User: The site on the twitching motility protein PilT from Brevundimonas poses a mixed problem: oily helix faces sit right beside acids and arginines. A binder has to cover the grease without stranding any charge. Here are the sequences, with residues counted straight along each chain rather than by an antibody scheme.
Target, PilT: MRLLLDTHVFIWAMGQVERLPDYVSDAIGDPDNEVWLSAASIYEIEYKRERDPLLRRLPGDLIPAADALPAEWLPINPRHALTAARLDRVHKDPWDRLIAAQAMVEGLIVVSVDPAMKAFGMETLW
Starting antibody, heavy then light variable domain: VH: EVQLVQSGAEVKKPGESLKISCKGSGYKSPFASIHWVRQAPGQRLEWMGSIATYSGIPAYNQKFKDRFVFSLDTSVSTAYLQISSLKAEDTAVYYCARYRSESSVYWGQGTTVTVSS VL: DIQMTQSPSSVSASVGDRVTITCSASQGIDDDLNWYQQKPGKAPKLLIYHATSLKSGVPSRFSGSGSGTDFTLTISSLQPEDFATYYCQYLEIFTVTFGGGTKLEIK

Predicted complex (target, then binder):
Amino acid sequence: MRLLLDTHVFIWAMGQVERLPDYVSDAIGDPDNEVWLSAASIYEIEYKRERDPLLRRLPGDLIPAADALPAEWLPINPRHALTAARLDRVHKDPWDRLIAAQAMVEGLIVVSVDPAMKAFGMETLW
Amino acid sequence: EVQLVQSGAEVKKPGESLKISCKGSGYKSPFASIHWVRQAPGQRLEWMGSIATYSGIPAYNQKFKDRFVFSLDTSVSTAYLQISSLKAEDTAVYYCARYRSESSVYWGQGTTVTVSS
Amino acid sequence: DIQMTQSPSSVSASVGDRVTITCSASQGIDDDLNWYQQKPGKAPKLLIYHATSLKSGVPSRFSGSGSGTDFTLTISSLQPEDFATYYCQYLEIFTVTFGGGTKLEIK
């Protein structure tokens, strides 16, 4: 499988594996799967961290912390941004829209519990 | 079959150090969180912290941030808890627990630590 | 920091009784709550995850309910092997909180 983690799943994969369903944990840990992390998730976490005491518990530098995961960074390019801006108005969160757009453009399965990802017509794992 | 085997009981004096091992076997994926939990005689379970096996990121309960160090040796599938400057109040059973997911957790048998002069 | 309050601290009951144990959070925690059983001299054993989901191999007489701040573990028909201490556990970002425990004694 070719997987793109949403922000919550990214946080849980970094240090809270006990929050993942069995089949999600197995998929992330399977060396035959491609696992991608969105640059949008970094922006979302850092933007919200000052207002959310729980997010302040995360490592201060997320990039080195995440580089240890069995995953690769997916940067945001202009096609991702354009696609995100033109998505249906089902979901208004700009970070989730970027993640959905990246998955559409790159042909990835989104790992997310959020029903809005499925409403975008995305293939989801959860 | 997944198993966690902890190192044997320890009797120590105040000011000494020790290192508890937690060796895992029988699992297919190294992707996990290893938790350390202690229980003083007759007391509640007390979460000390955890370490993610892939990232190596430790999370410490604030109470245990000073004298307690979590580490990993992935080459032998072993997690370690190092305790320095032991105090009588560190007398407890120390457990490791390996979470693969929300419903998959395995516990070590516990390591009894006695600190007395 | 979220505090978890278990009640009662101990309970005595007879075989066949219905027993309930409660766990209250100081603020909303959705369904991020587990239940553990611990017998003397043994490691804890997971019974319930996500407040209501029964772990595979756990007898169906155990059930969990609640969401938000108030959670209940129920044993529908108490068996002699259910003598133990029960803990609720809250999972939050990079921290874990256990309740104070409830000791279940069989008359």
How does this parent sequence approach the site?

Advisor: In the model, heavy Phe31 fills a pocket lined by the target's Ala13, Val17, Leu20 and Ile28. Heavy Arg100 pairs with the target's Asp22 and Asp26, while light Asp1 and Asp32 pair with its Arg57 and Arg19. Light Ile93 and Phe94 cover the oily ground around the target's Leu54 and Leu58. Every gain, loss or null result below is a computed estimate, as are the structures; none is a measurement, and whether any version truly binds is unknown.

User: Step one has three swaps: heavy tyrosine 99 to tryptophan, light isoleucine 93 to leucine and light phenylalanine 94 to leucine. Will the target be bound less tightly after them?

Advisor: Yes, much less tightly, by prediction, so the parent sequence stands. Trp99 still rests on the target's Glu18, as Tyr99 did, and Leu93 even adds Ile11 and Leu55 to the old contact with Leu54. Leu94, though, loses the phenylalanine's contact with Pro59. The smaller, non-aromatic side chain there may be part of the cost, but the three swaps can't be separated.

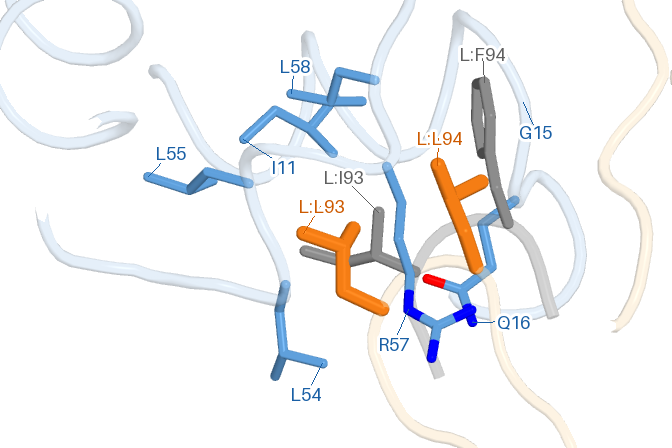
Light isoleucine 93 to leucine and phenylalanine 94 to leucine, old side chains gray and new ones orange, near the target's Leu54, Leu55 and Leu58 in blue. Here and below, any dashes link polar atoms that lie close in one sampled model; a bond that most other predictions lack is treated as absent in the text.

User: Next, heavy tyrosine 54 to leucine, heavy isoleucine 57 to lysine and light leucine 91 to threonine. Would this trio likely compromise the hold of the binder on the target?

Advisor: Yes, likely compromising it badly. In the parent sequence, Tyr54 lies on the target's Pro70, Ile57 on Pro59 and Ala65, and light Leu91 on Glu18 and Arg19. With the swaps, the model can't place the new side chains reliably, so there are no new contacts to read. Putting lysine's charge where isoleucine met nonpolar residues is a plausible problem, though the blame can't be assigned.

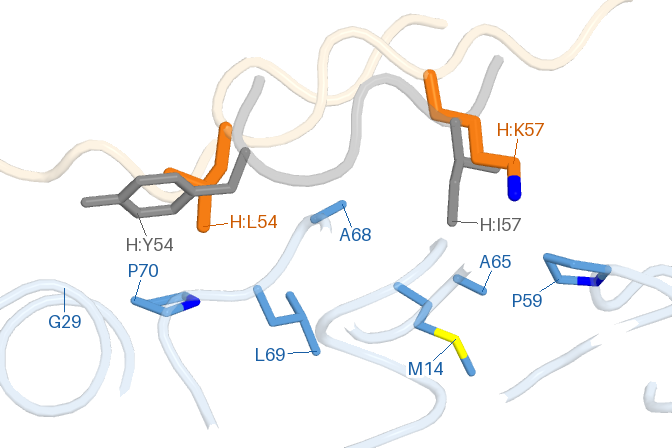
Heavy tyrosine 54 to leucine and isoleucine 57 to lysine, near the target's Pro59, Ala65, Leu69 and Pro70.

User: Now a single swap on the same parent sequence: heavy tyrosine 54 to arginine. Is this variant a stronger binder?

Advisor: No, it's predicted to be a much weaker binder. Tyr54, in the second heavy loop, covers the target's Pro70. The arginine has no trustworthy modelled position, so its contacts are unknown. Since this swap stands alone, the loss belongs to it, probably because a charged side chain suits this nonpolar spot poorly.

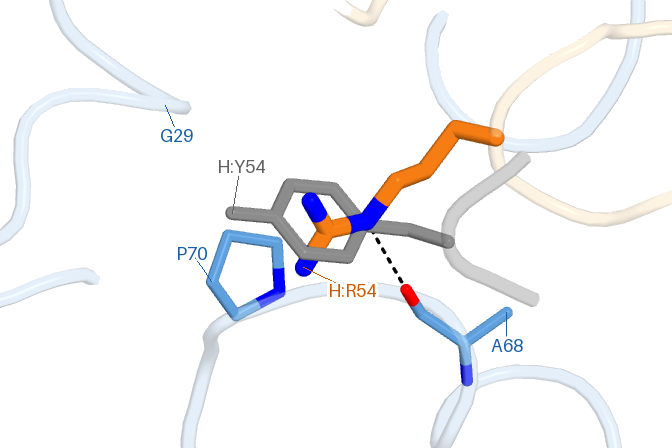
Heavy tyrosine 54 to arginine, near the target's Gly29, Ala68 and Pro70.

User: Assess whether heavy phenylalanine 31 to arginine damages binding to the target.

Advisor: It does; predicted binding suffers heavily, and Phe31 stays. That ring sits in the first heavy loop, against the target's Ala13, Val17, Leu20, Ser25 and Ile28. No dependable placement emerges for Arg31. The likely reason is simple: a positive charge is a poor replacement for an aromatic ring in a mostly oily pocket.

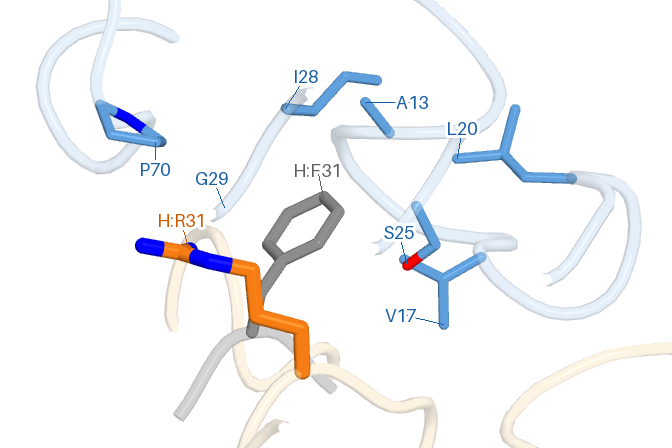
Heavy phenylalanine 31 to arginine, near the target's Ala13, Val17, Leu20 and Ile28.

User: What would you expect if heavy glutamate 102 to methionine, light glutamate 92 to aspartate and light isoleucine 93 to leucine were applied together and then tested against the target?

Advisor: Expect much weaker binding, likely. Glu102, in the third heavy loop, has backbone hydrogen bonds with the target's Glu18 and Leu20 and lies against Leu20 and Pro21. Met102 keeps only the Glu18 bond and shifts its packing there. Light Asp92 gains a salt bridge with Arg19, and Leu93 touches more of the target than Ile93 did. Those gains evidently don't rescue the design; losing the grip on Leu20 may matter, but no single swap is isolated.

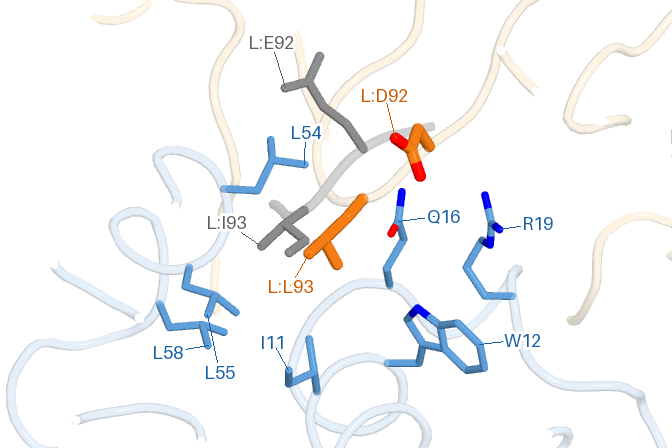
Light glutamate 92 to aspartate and isoleucine 93 to leucine, near the target's Ile11, Gln16, Arg19 and Leu54.

User: Another trio on the unchanged parent sequence: heavy phenylalanine 31 to methionine, heavy serine 101 to aspartate and light leucine 91 to isoleucine. Will the target be bound less tightly?

Advisor: Yes, far less tightly, according to the prediction. Phe31 occupies the oily pocket, Ser101 hydrogen-bonds to the target's Asp22, and light Leu91 lies on Glu18 and Arg19. None of the replacements can be positioned with confidence. Asp101 would bring a negative charge towards the negative Asp22, a likely source of repulsion, but its share of the loss can't be told from the others'.

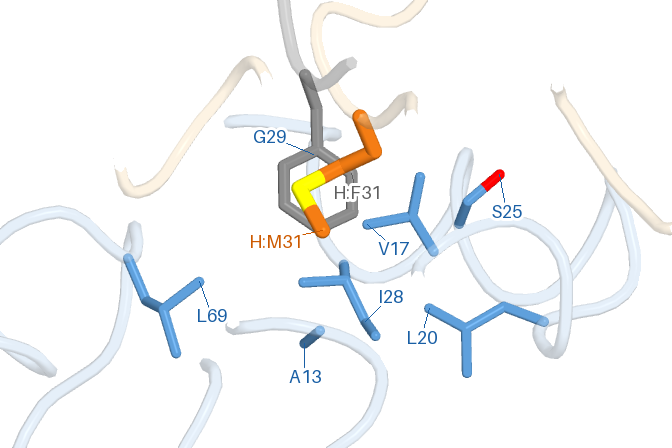
Heavy phenylalanine 31 to methionine, near the target's Ala13, Val17, Leu20 and Ile28.

User: Take light isoleucine 93 to phenylalanine by itself. Would it likely compromise the hold of the binder on the target?

Advisor: Unlikely; the hold would probably tighten, and Phe93 joins the parent sequence. Ile93, in the third light loop, touches only the target's Leu54. Phe93 spreads over Ile11, Leu54 and Leu55, and its backbone gains a hydrogen bond to Arg57. The larger aromatic side chain probably covers this oily patch better.

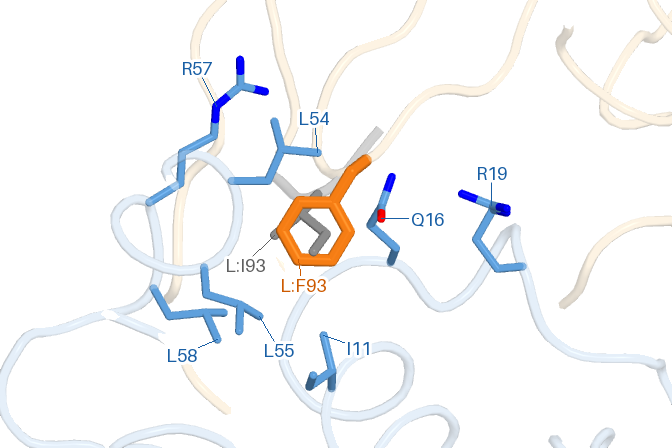
Light isoleucine 93 to phenylalanine, near the target's Ile11, Leu54, Leu55 and Arg57.

User: With Phe93 in place, the next step combines heavy tyrosine 54 to isoleucine, heavy serine 55 to threonine and light leucine 91 to threonine. Is the result a stronger binder?

Advisor: No, it's a weaker binder by prediction, and the three swaps are dropped. Ile54 trades the target's Pro70 for Ala68 while keeping Leu69. Thr55 holds its hydrogen bond to the backbone of Met14 and its packing there, but swaps Ala65 for Leu69. Light Thr91 hardly reaches Arg19, which Leu91 had covered. The smaller, more polar threonine may explain some of the loss, though the swaps came as a group.

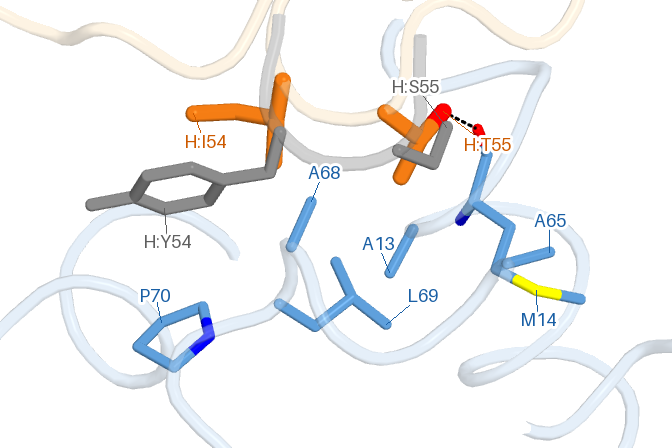
Heavy tyrosine 54 to isoleucine and serine 55 to threonine, near the target's Met14, Ala65, Leu69 and Pro70.

User: Assess whether heavy serine 50 to asparagine, heavy alanine 52 to methionine and light leucine 91 to phenylalanine, made together, damage binding to the target.

Advisor: They do; predicted binding suffers severely. Ser50 has only marginal contact with the target's Gly15, Ala52 sits directly on that glycine, and light Leu91 covers Arg19. All three new residues lack a reliable modelled position. Each is bulkier than the one it replaces, so crowding is a reasonable suspicion, but the contacts can't confirm it or point to one swap.

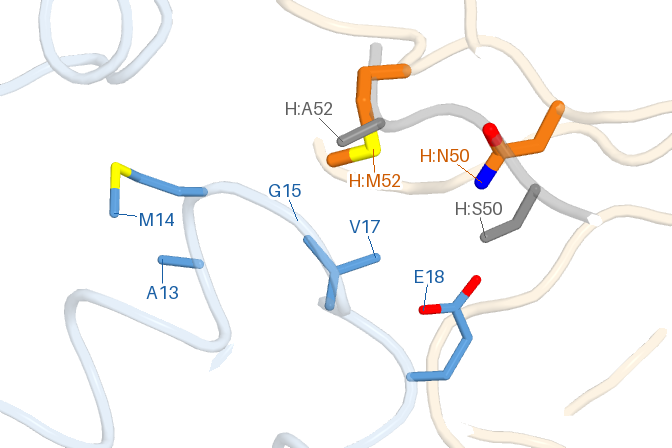
Heavy serine 50 to asparagine and alanine 52 to methionine, near the target's Ala13, Met14, Gly15 and Val17.

User: What would you expect if heavy serine 55 to threonine, heavy arginine 100 to lysine and light aspartate 32 to serine were applied to the parent sequence and then tested against the target?

Advisor: Expect stronger binding, probably; all three swaps are carried forward. Thr55 keeps serine's contacts with the target's Met14 and Ala65 and adds Leu69. Lys100 preserves the salt bridges with Asp22 and Asp26, as its like charge allows, along with the backbone hydrogen bond to Ser25. Light Ser32 gives up Asp32's salt bridge with Arg19, and heavy Ser103 loses its bond to Asp22. The gain belongs to the set, not to any one member.

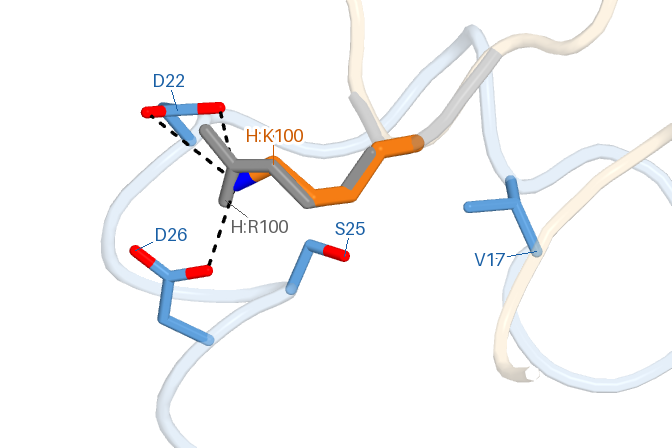
Heavy arginine 100 to lysine, near the target's Asp22, Ser25 and Asp26.

User: On that updated parent sequence, heavy serine 33 to threonine. Will the target be bound less tightly?

Advisor: Yes, much less tightly, the prediction says, so Ser33 remains. Its side chain hydrogen-bonds to the backbone of the target's Val17 and also to Glu18. Thr33 keeps the first bond and loses the second, while heavy His35, heavy Thr55 and light Leu91 each give up some packing. The extra bulk may disturb a close fit, though that is only an inference.

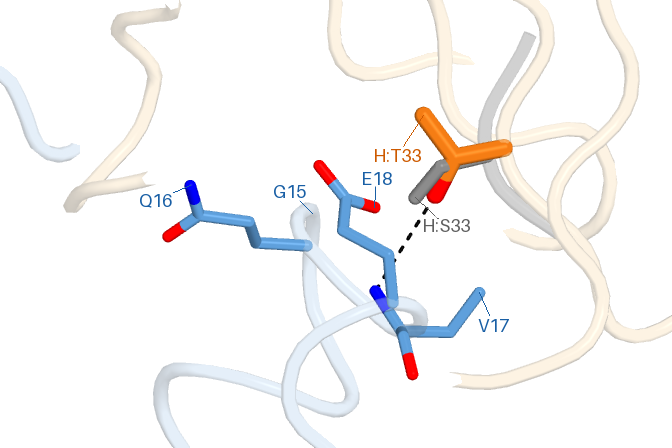
Heavy serine 33 to threonine, near the target's Gly15, Gln16, Val17 and Glu18.

User: Heavy proline 58 to threonine is next. Would it likely compromise the hold of the binder on the target?

Advisor: Unlikely; the hold would probably tighten, and Thr58 enters the parent sequence. Position 58 is in the second heavy loop, yet neither proline nor threonine keeps a steady contact with the target. The contacts therefore don't explain the gain. An indirect effect through the loop is possible but not shown.

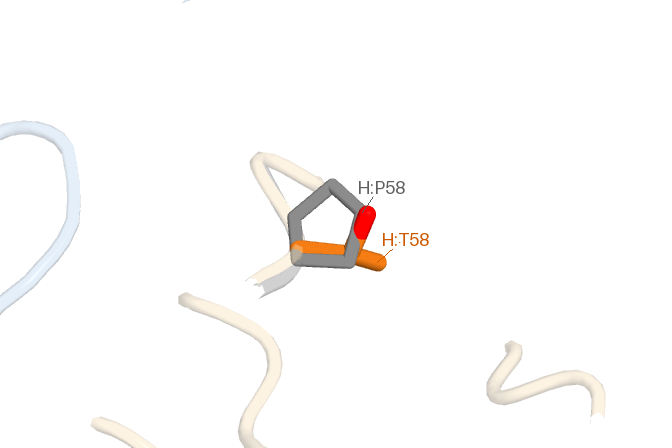
Heavy proline 58 to threonine, with no target residue close enough to be drawn.

User: Light glutamate 92 to lysine reverses a charge near the target's Arg19. Is this variant a stronger binder?

Advisor: No, it's predicted to bind about as well, and Glu92 is retained. Both residues use their backbone to hydrogen-bond to the target's Gln16 and Arg19, which may be why the side chain's charge counts for little. Light Asp30 also gains a salt bridge with Arg19, with no clear overall benefit.

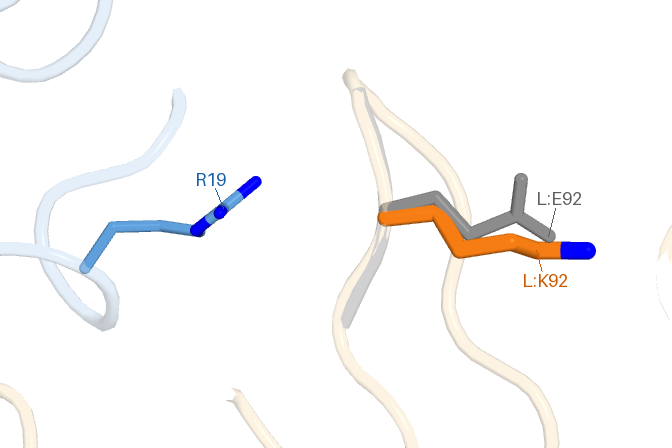
Light glutamate 92 to lysine, near the target's Arg19.

User: Heavy serine 33 to threonine comes back, this time with Thr58 present. Assess whether it damages binding to the target.

Advisor: It doesn't; predicted binding is stable, though with no gain to carry forward. Here Thr33 keeps both hydrogen bonds, to the backbone of the target's Val17 and to Glu18, and the only loss is Ala52's packing on Gly15. The retained Glu18 bond fits the milder result. Why the background changes the answer isn't clear, so neither verdict on this swap deserves full trust.

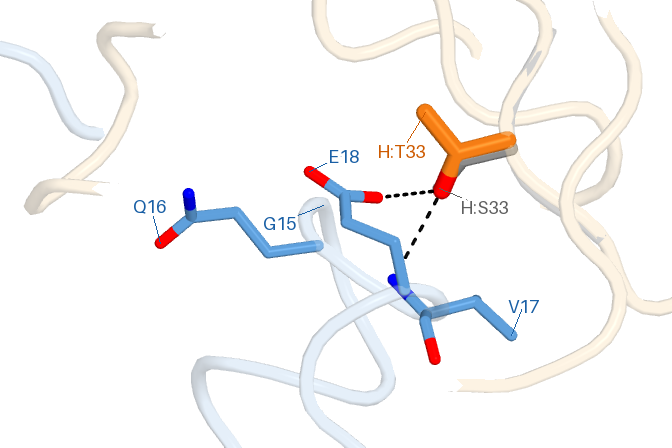
Heavy serine 33 to threonine in the later parent sequence, near the target's Gln16, Val17 and Glu18.

User: What would you expect if heavy glutamate 102 to leucine, light glutamate 92 to aspartate and light phenylalanine 93 to leucine were applied together and then tested?

Advisor: Expect much weaker binding, likely. Leu102 loses the backbone bond with the target's Leu20 and the packing on Leu20 and Pro21. Light Asp92 gains a salt bridge with Arg19 but gives up its backbone bonds. Leu93 keeps Leu54, adds Gln16, and abandons Ile11, Leu55, Leu58 and the bond to Arg57. Less oily coverage is a probable factor, shared among the swaps in unknown proportion.

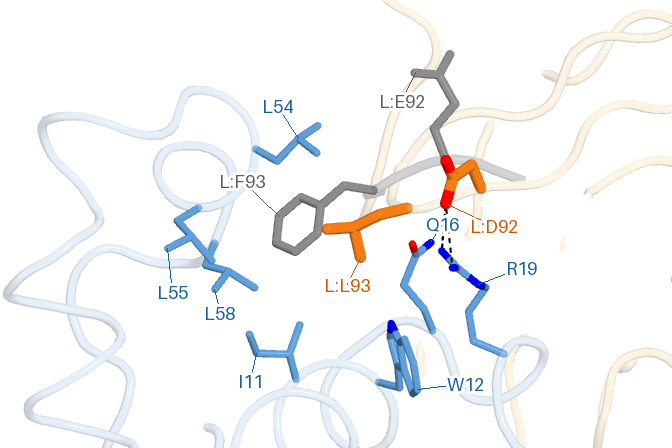
Light glutamate 92 to aspartate and phenylalanine 93 to leucine, near the target's Ile11, Arg19, Leu54 and Leu55.

User: Then heavy serine 29 to histidine, at the edge of the first heavy loop. Will the target be bound less tightly?

Advisor: No, about equally tightly, by prediction, and Ser29 stays. Serine only grazes the target's Gly29, whereas His29 rests against it. Light Asp30 also gains a salt bridge with Arg19. More contact at this edge apparently adds little.

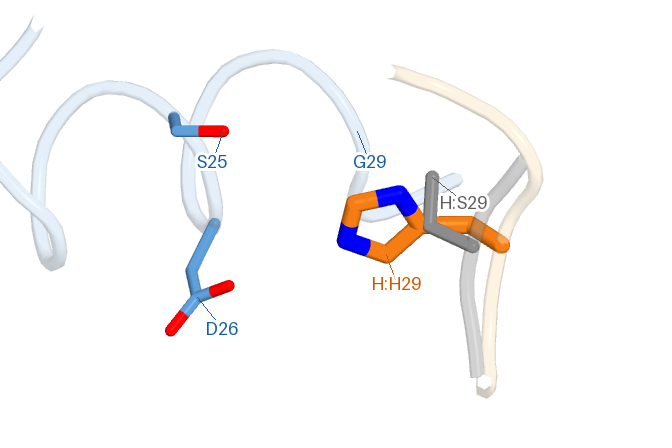
Heavy serine 29 to histidine, near the target's Ser25, Asp26 and Gly29.

User: Which sequence comes out best overall?

Advisor: The parent sequence as it stood after heavy Thr58 was added. It differs from the start by heavy Thr55, Thr58 and Lys100 and light Ser32 and Phe93, and it is predicted to bind far better than the start.
Best design, heavy then light variable domain: VH: EVQLVQSGAEVKKPGESLKISCKGSGYKSPFASIHWVRQAPGQRLEWMGSIATYTGITAYNQKFKDRFVFSLDTSVSTAYLQISSLKAEDTAVYYCARYKSESSVYWGQGTTVTVSS VL: DIQMTQSPSSVSASVGDRVTITCSASQGIDDSLNWYQQKPGKAPKLLIYHATSLKSGVPSRFSGSGSGTDFTLTISSLQPEDFATYYCQYLEFFTVTFGGGTKLEIK

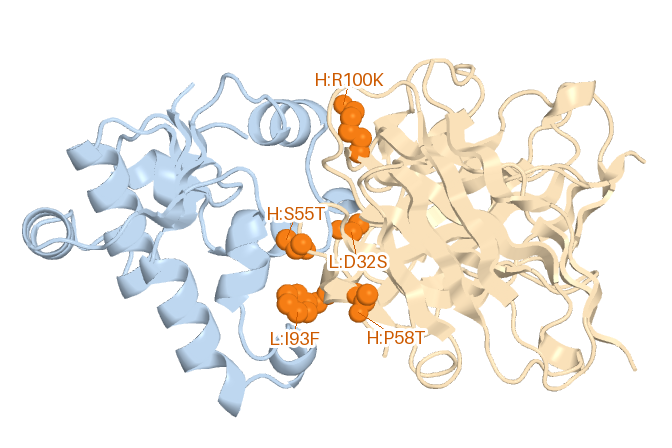
The whole final complex, target pale blue and binder pale orange, with the side chains that differ from the start as orange spheres.

User: So what does this target want from a binder?

Advisor: The predictions favor aromatic side chains over its oily patches. Heavy Phe31 belongs in the pocket around the target's Val17 and Ile28, and arginine there is costly. Heavy Tyr54 suits the ground near Pro70; arginine alone costs a lot, while leucine and isoleucine appeared only in losing groups. Light Phe93 is the clearest gain, reaching across Ile11, Leu54 and Leu55.

Opposite the target's Asp22 and Asp26, heavy position 100 wants a positive charge; lysine keeps arginine's contacts. Heavy Glu102 is best left alone, since both oily replacements lost contact with Leu20, though always in company. Light Leu91 is likewise safest kept, as no group that replaced it did better. Small residues look prudent at heavy 50 and 52, on weaker evidence.

Light 92 tolerates a charge reversal, heavy 33 depends on its background, and heavy 58 helps for reasons the contacts don't reveal. Above all, avoid putting charge into the oily pockets, and don't judge a swap by how many contacts it adds.